# A nanobody interface with a Lachnospiraceae exporter-like protein

The target is the threonine/serine exporter-like N-terminal domain-containing protein from Lachnospiraceae.

Target sequence: MENEDKKVLDLSMEAGRILLDAGAEIFRVEETIKRIAMAFGIEKCSPFVMSTGIFLTAENEEGEMYASVKHIPIQGAKLHRIAAVNQLSREIVEGKYTIEEAEKKTGRN

Starting nanobody, numbered sequentially along the chain: EVQLVESGGGLVQAGESLRLSCAASGSGDTLYAMGWYRQPPGKQREGVAAIYLAGETKYAESVKGRFAISKANAKNTVYLQMNSLRPEDTAVYYCKVSDFDDSYWGQGTQVTVSS

The two are predicted to dock like this:
Amino acid sequence: MENEDKKVLDLSMEAGRILLDAGAEIFRVEETIKRIAMAFGIEKCSPFVMSTGIFLTAENEEGEMYASVKHIPIQGAKLHRIAAVNQLSREIVEGKYTIEEAEKKTGRN
Amino acid sequence: EVQLVESGGGLVQAGESLRLSCAASGSGDTLYAMGWYRQPPGKQREGVAAIYLAGETKYAESVKGRFAISKANAKNTVYLQMNSLRPEDTAVYYCKVSDFDDSYWGQGTQVTVSS
């Protein structure tokens, strides 16, 4: 289901973008992207995060490729945004949200 | 060092059912994916079904509507209910589980469907 895979990867990237924009550590951003993607069924996901950008590639089980790049301007740390995304990530792994529900939650941050 | 214990294979007649199970042990990490692959005689290994941490399932087109994958989270166990079996379902079936870093494979169990 190509549209569903794209939704998962877009969600993962948006969570990563929010974290990086809020000043989260690079390894946390990479982990969060991968955890969300894997929890929703994307097993081959390779985030590469720099201080001002995220590169994300992935491959689904049919061999279809996804690639996305986001530029994120440097900002000071916003601990409440980091905490909110970390909590959402935990809840996703616990199975509490459909992809659509999780997308709505990221839109409020 | 995840260890996989597969069971449930065997010989059945076409139209009958089998239920495979695979219990994963030795993992300290969350399992993000659990599933089944098969290797028919003389052919390459192919995906059959998978279930993911958030509950999504995926199936090969050839088994949709006949096979059902499920899991018991508390036991790290995945099941494959195989209904309406056909001779072309004959294969060695392999369990595969994945944590955050690695994937692990079972030893395989033979399923043979006679006409």

All structures and binding outcomes described here are computed predictions, and none comes from an experiment.

## CDR2 and the end of a target helix

Trial 1 makes the change Y52L in the binder's CDR2, and the design ranks worse than the start. The tyrosine lies against the target's loop residues G41 and E43 and forms a hydrogen bond with E43. Leucine has neither the flat ring nor the hydroxyl, and the variant cannot be placed reliably on the target. The starting design remains the running best.

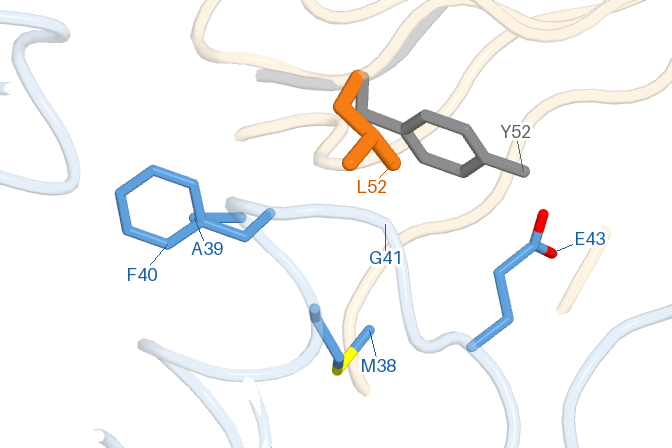
Y52L is laid onto the earlier design's pose, with the old side chain gray, the new one orange, and target residues including G41 and E43 blue. Throughout, dashed lines are the polar contacts of just the one model drawn; the text goes by what most predictions agree on, which may be fewer bonds.

In trial 2, A54K reduces predicted binding. The binder's A54 rests against the target's F40 and makes a backbone-to-backbone hydrogen bond with A39. Such a close approach may leave little room for a long, charged lysine, although no dependable pose emerges to confirm this. Alanine stays.

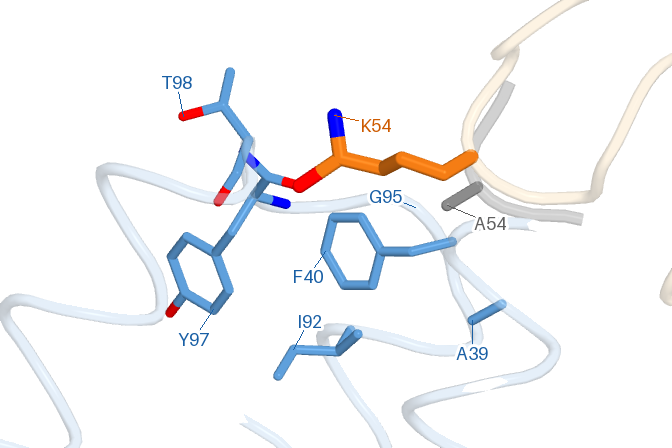
A54K is shown with target residues including A39, F40 and I92.

Trial 3 introduces K58R, and predicted binding is essentially unchanged. The lysine forms salt bridges with the target's D5 and E61 and a hydrogen bond to the backbone of G41. Arginine retains only the bridge to D5. The contacts do not explain why this costs so little, though the conserved positive charge may suffice. The running best keeps lysine.

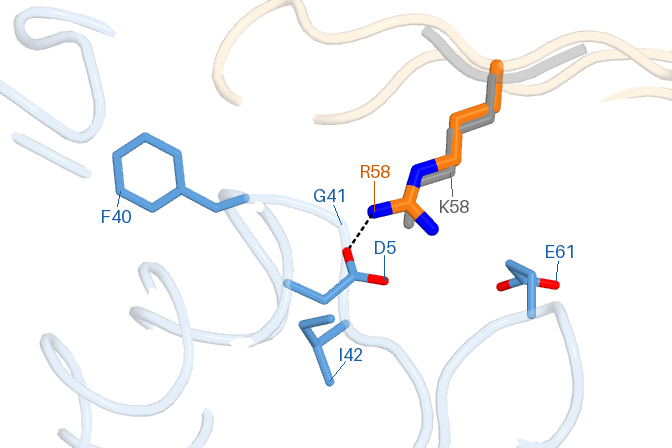
K58R appears beside target residues D5, G41 and E61.

## CDR1 and CDR3 on the helix face

With Y32I in CDR1, trial 4 ranks worse. The binder's Y32 spreads over R35, M38 and A39 of the target helix and hydrogen-bonds to R35. Isoleucine is shorter, branched and nonpolar, so it probably cannot cover the same surface. The variant's placement is uncertain, and it is dropped.

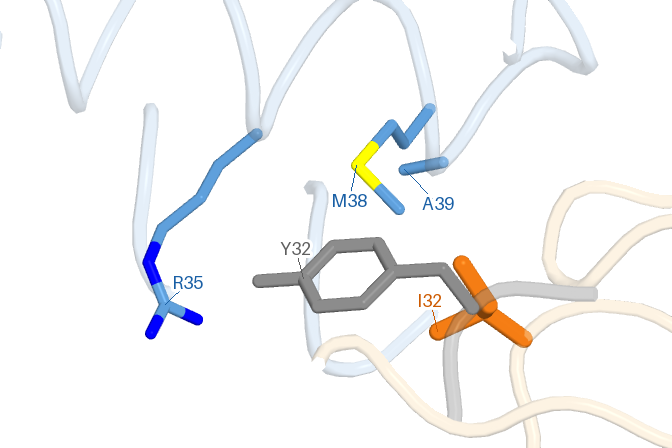
Y32I is drawn with target residues R35, M38 and A39.

Trial 5, Y32F, also reduces predicted binding. Phenylalanine keeps the ring and removes only the hydroxyl, yet no convincing pose is found. An aromatic ring alone therefore seems insufficient, perhaps because a polar tip suits the surroundings of the target's R35. Tyrosine is retained.

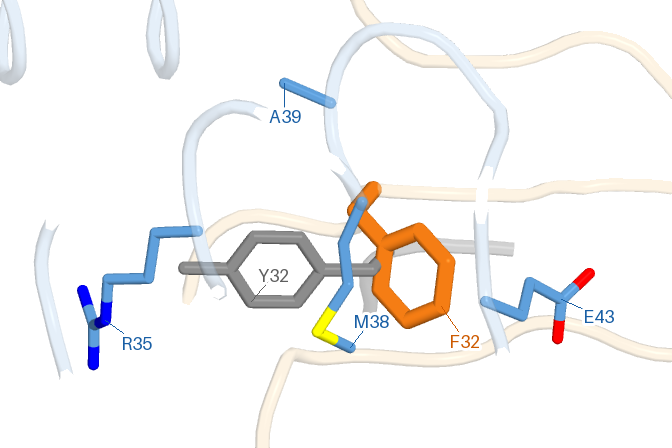
Y32F is shown with target residues R35, M38, A39 and E43.

Trial 6 combines Y32R+F100R and ranks worse. The binder's F100, in CDR3, lies along the target's E31, K34, R35 and M38, next to the patch covered by Y32. Arginines here would bring positive charge toward the target's K34 and R35 while removing aromatic cover from M38. With no reliable pose and both changes made together, the cause stays open, and neither is kept.

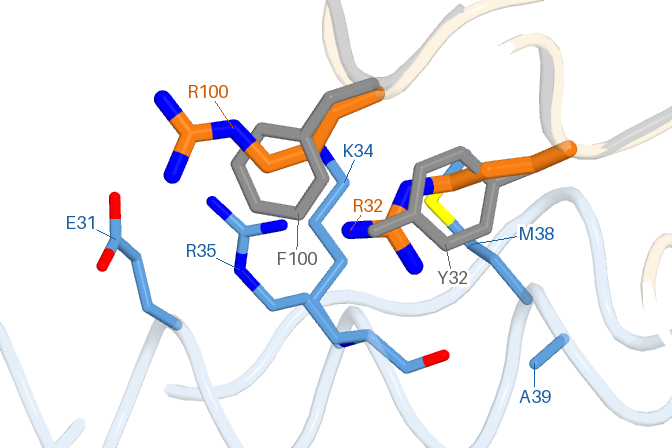
Y32R+F100R is laid onto the earlier design's pose beside target residues E31, K34, R35, M38 and A39.

In trial 7, F100L improves predicted binding. Leucine gives up the ring's contact with the target's E31 but stays against K34, R35 and M38. Elsewhere, the binder's D101 gains a salt bridge with the target's K34, while binder residues Y32 and A54 gain packing against target residues V93 and A39, respectively. A smaller hydrophobic side chain may let the neighboring loops settle more snugly. This design becomes the running best.

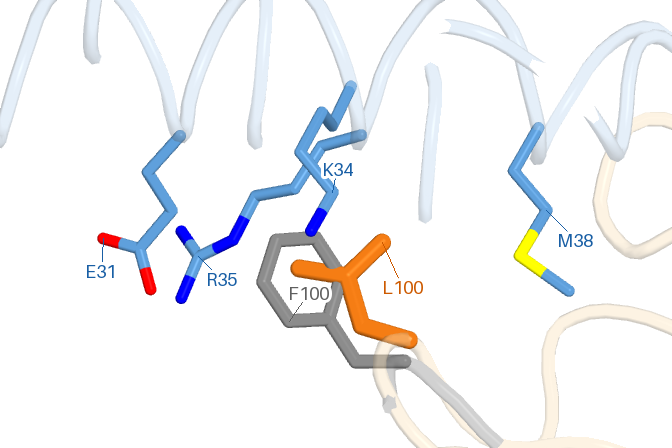
F100L appears with target residues E31, K34, R35 and M38.

## The nonpolar patch and its surroundings

Trial 8 makes L53G+A54T, and predicted binding is greatly reduced. The binder's L53 touches the target's A39 and V93, while A54 sits against A39 and F40 and makes the backbone hydrogen bond to A39. Glycine removes a hydrophobic side chain and loosens the loop, and threonine adds a branch where the chains run close. Either could explain the lack of a trustworthy pose. Both changes are discarded.

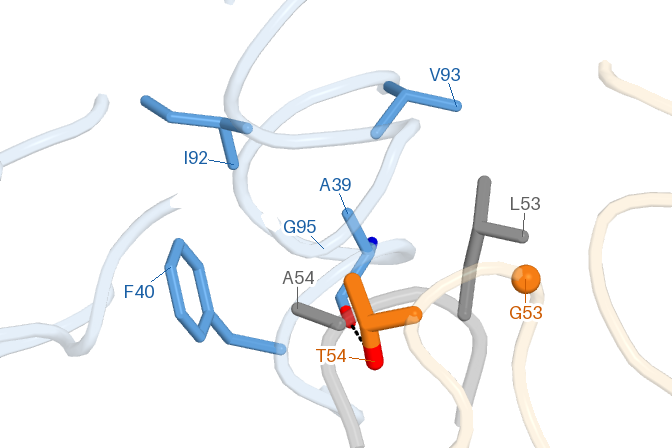
L53G+A54T is shown with target residues including A39, F40 and V93.

The pair T30I+K96R, in trial 9, ranks better. In the running best, the binder's K96 only brushes the target's E43, whereas arginine forms a salt bridge with it. At binder position 30, threonine and isoleucine alike just graze the target's V93. Arginine's longer reach and broad charged group offer the more visible explanation, but the trial does not separate the changes. Both join F100L in the running best.

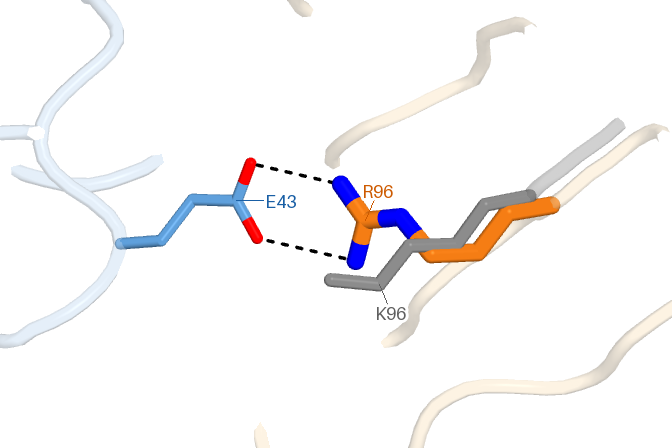
K96R is drawn beside target residue E43.

Predicted binding is reduced by D99V in trial 10. Both aspartate and valine make only marginal contact with the target's M38. The shifts lie elsewhere: the binder's I30 settles against the target's V93 and its Y52 gains a hydrogen bond to the target's E61, but its L100 loses contact with M38. The aspartate may help shape CDR3 so that the leucine sits well, and it is retained.

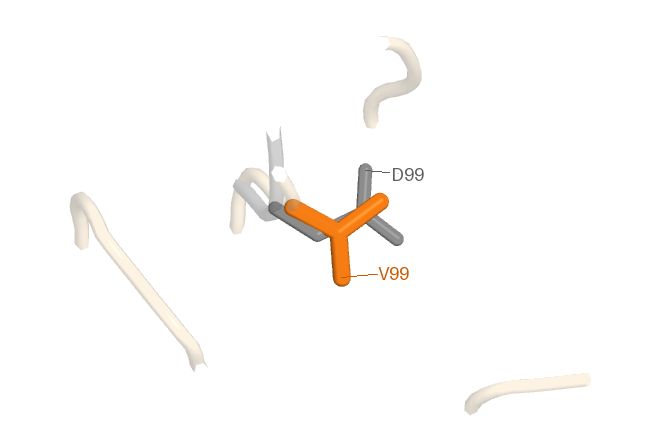
D99V is shown with no target residue close enough to be drawn.

## CDR2 and the acidic edge

Trial 11 reverses a charge with E56R, and the design ranks better. The glutamate merely rests against the target's F40. Arginine forms salt bridges with the target's E2 and D5, lies along E4 and donates a hydrogen bond to the backbone of F40. Replacing a negative charge with a positive one beside this acidic stretch plausibly turns repulsion into attraction. The binder's Y52 also gains a hydrogen bond to the target's E61, although trial 10 shows that this bond does not ensure improvement. E56R is carried forward.

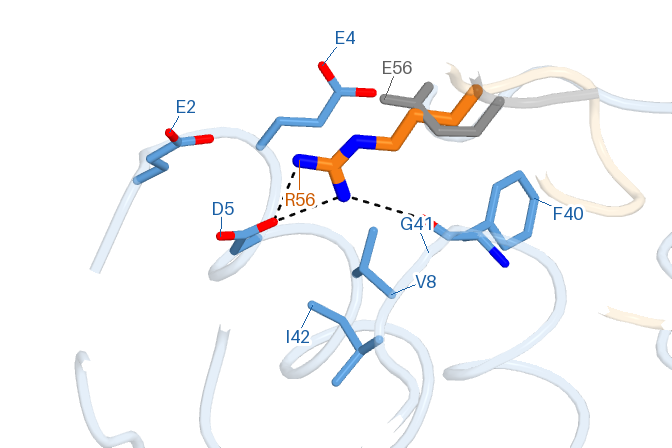
E56R appears with target residues including E2, E4, D5 and F40.

Trial 12, Y52N+L53V, ranks far worse than this new running best. The binder's Y52 now hydrogen-bonds to the target's E43 and E61 while lying over G41, and its L53 meets the target's A39 and V93. Both replacements are shorter and may fall short of these partners. No secure pose is predicted, and the loss cannot be assigned to either change alone. Neither is adopted.

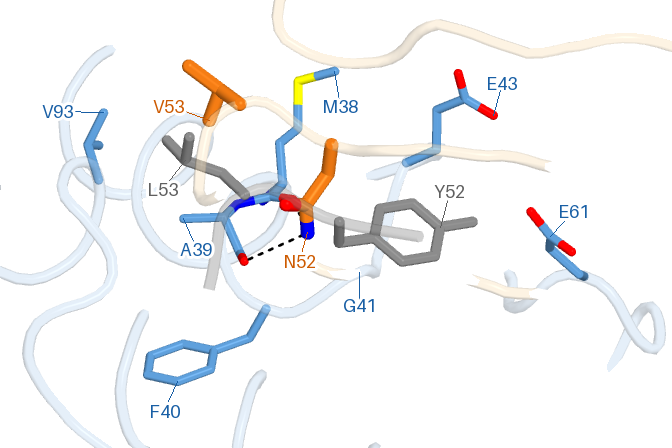
Y52N+L53V is shown with target residues including A39, G41, E43, E61 and V93.

In trial 13, Y52K sharply reduces predicted binding. Lysine could in principle pair with the target's E43 or E61, the tyrosine's hydrogen-bond partners, but the variant has no well-defined position on the target. Complementary charge apparently cannot replace a rigid ring that covers the loop and holds a hydroxyl in place. Tyrosine stays.

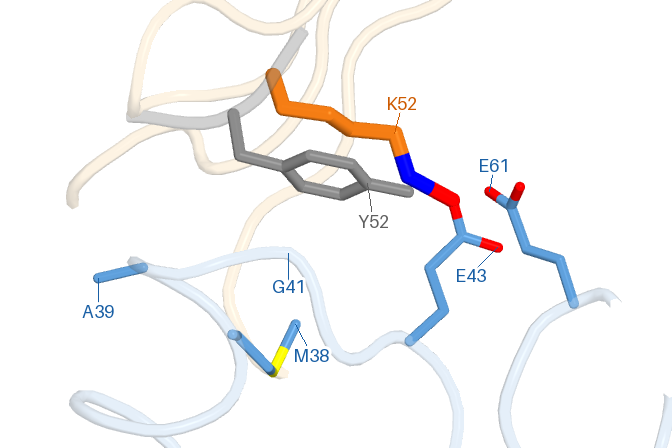
Y52K is drawn near target residues G41, E43 and E61.

## The helix face and the adjoining loop

Trial 14 alters CDR3 with R96L+L100Q and ranks far worse. Leucine at binder position 96 cannot make the salt bridge with the target's E43. Glutamine at position 100 puts a polar amide where leucine lies against the target's K34, R35 and M38. Each change plausibly mismatches its surroundings, but their shares are unknown and the complex cannot be modelled with confidence. The running best stands.

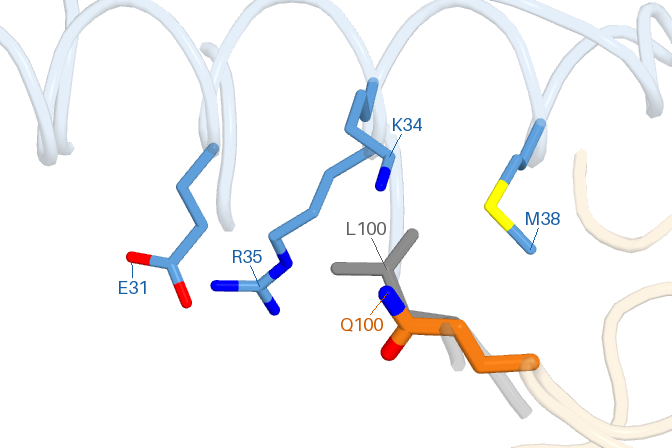
L100Q is shown with target residues E31, K34, R35 and M38.

With Y32H+L53V, trial 15 has reduced predicted binding. Histidine keeps the tyrosine's contacts with the target's M38, A39 and V93 but loses R35. Valine still meets the target's A39 and V93, as leucine does, while the binder's L100 loses touch with the target's K34. Thinner coverage of the helix is a likely cause, although a cost from the valine cannot be excluded. The pair is set aside.

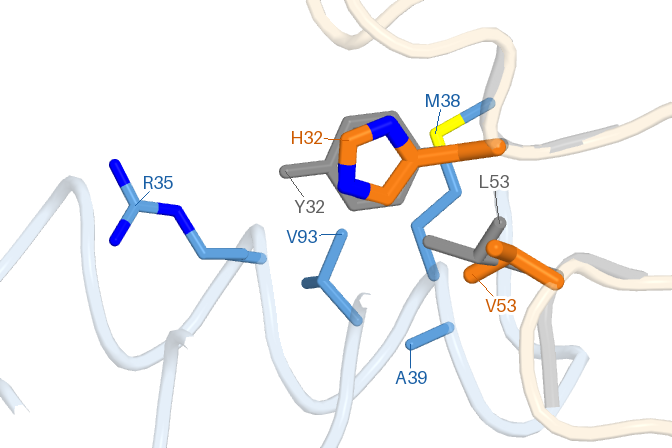
Y32H+L53V appears with target residues R35, M38, A39 and V93.

Trial 16 introduces Y52D, which ranks far worse. Aspartate removes the ring that lies over the target's G41 and would bring negative charge toward E43 and E61. No credible pose results. Repulsion may contribute, but leucine and lysine also fare poorly here, so the loss of tyrosine's shape and hydrogen bonding is the more general explanation. The change is dropped.

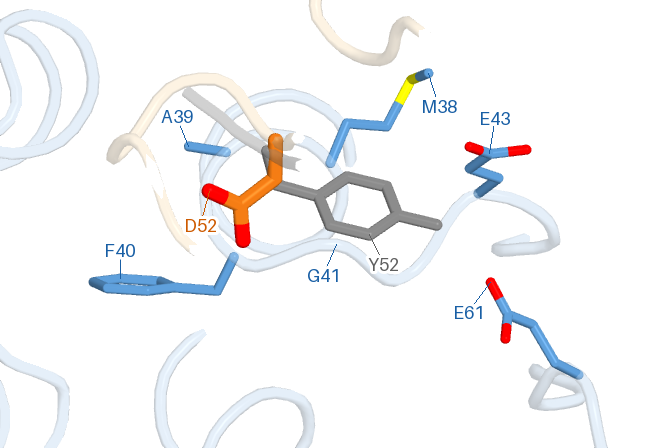
Y52D is shown near target residues G41, E43 and E61.

Trial 17 applies Y32I to the present running best, and predicted binding is reduced. Unlike in trial 4, there is a pose to interpret: isoleucine keeps the target's M38 and A39 but misses R35 and V93. CDR2 is affected too, as the binder's Y52 loses its hydrogen bond to E61, its L53 loses contact with A39, and its K58 loses the salt bridge with D5. This suggests that Y32 helps seat the wider interface, and it is kept.

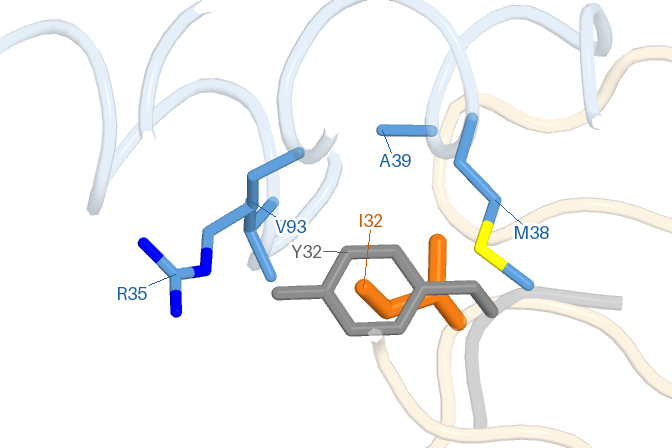
Y32I is drawn with target residues R35, M38, A39 and V93.

## The interface as a whole

The best design overall is the one from trial 11, carrying T30I+E56R+K96R+F100L. It ranks far better than the start, and its interface is predicted with confidence.

Final sequence: EVQLVESGGGLVQAGESLRLSCAASGSGDILYAMGWYRQPPGKQREGVAAIYLAGRTKYAESVKGRFAISKANAKNTVYLQMNSLRPEDTAVYYCRVSDLDDSYWGQGTQVTVSS

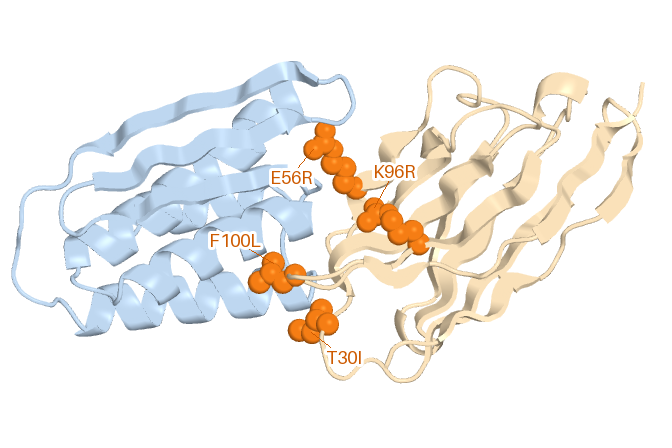
The whole final complex is shown with the target pale blue, the binder pale orange, and the side chains that differ from the start as orange spheres.

The predictions favor tyrosine at binder positions 32 and 52, since every variant that replaces either ranks worse. Y52 covers the target's G41 and hydrogen-bonds to E43 and E61. Y32 spans the target's R35, M38, A39 and V93. Its initial hydrogen bond to R35 is absent from the final model, so its value may lie as much in reach as in polarity.

Against the target's helices, the predictions favor modest nonpolar side chains. Leucine is preferred to phenylalanine at binder position 100, and L53 and A54 cover the target's A39, F40 and V93, with A54 close enough for a backbone hydrogen bond. The binder's I30 also meets V93 in the final model, though its separate contribution is untested.

Toward the target's acidic residues, the favored binder offers positive charge: arginine at 56 for E2 and D5, lysine or arginine at 58 for D5, and probably arginine at 96 for E43. That preference does not extend to every position. The predictions argue against charged residues at binder position 52, lysine at 54, paired arginines at 32 and 100, and the combinations L53G+A54T and R96L+L100Q. They also favor keeping D99 over valine, even though it scarcely meets the target.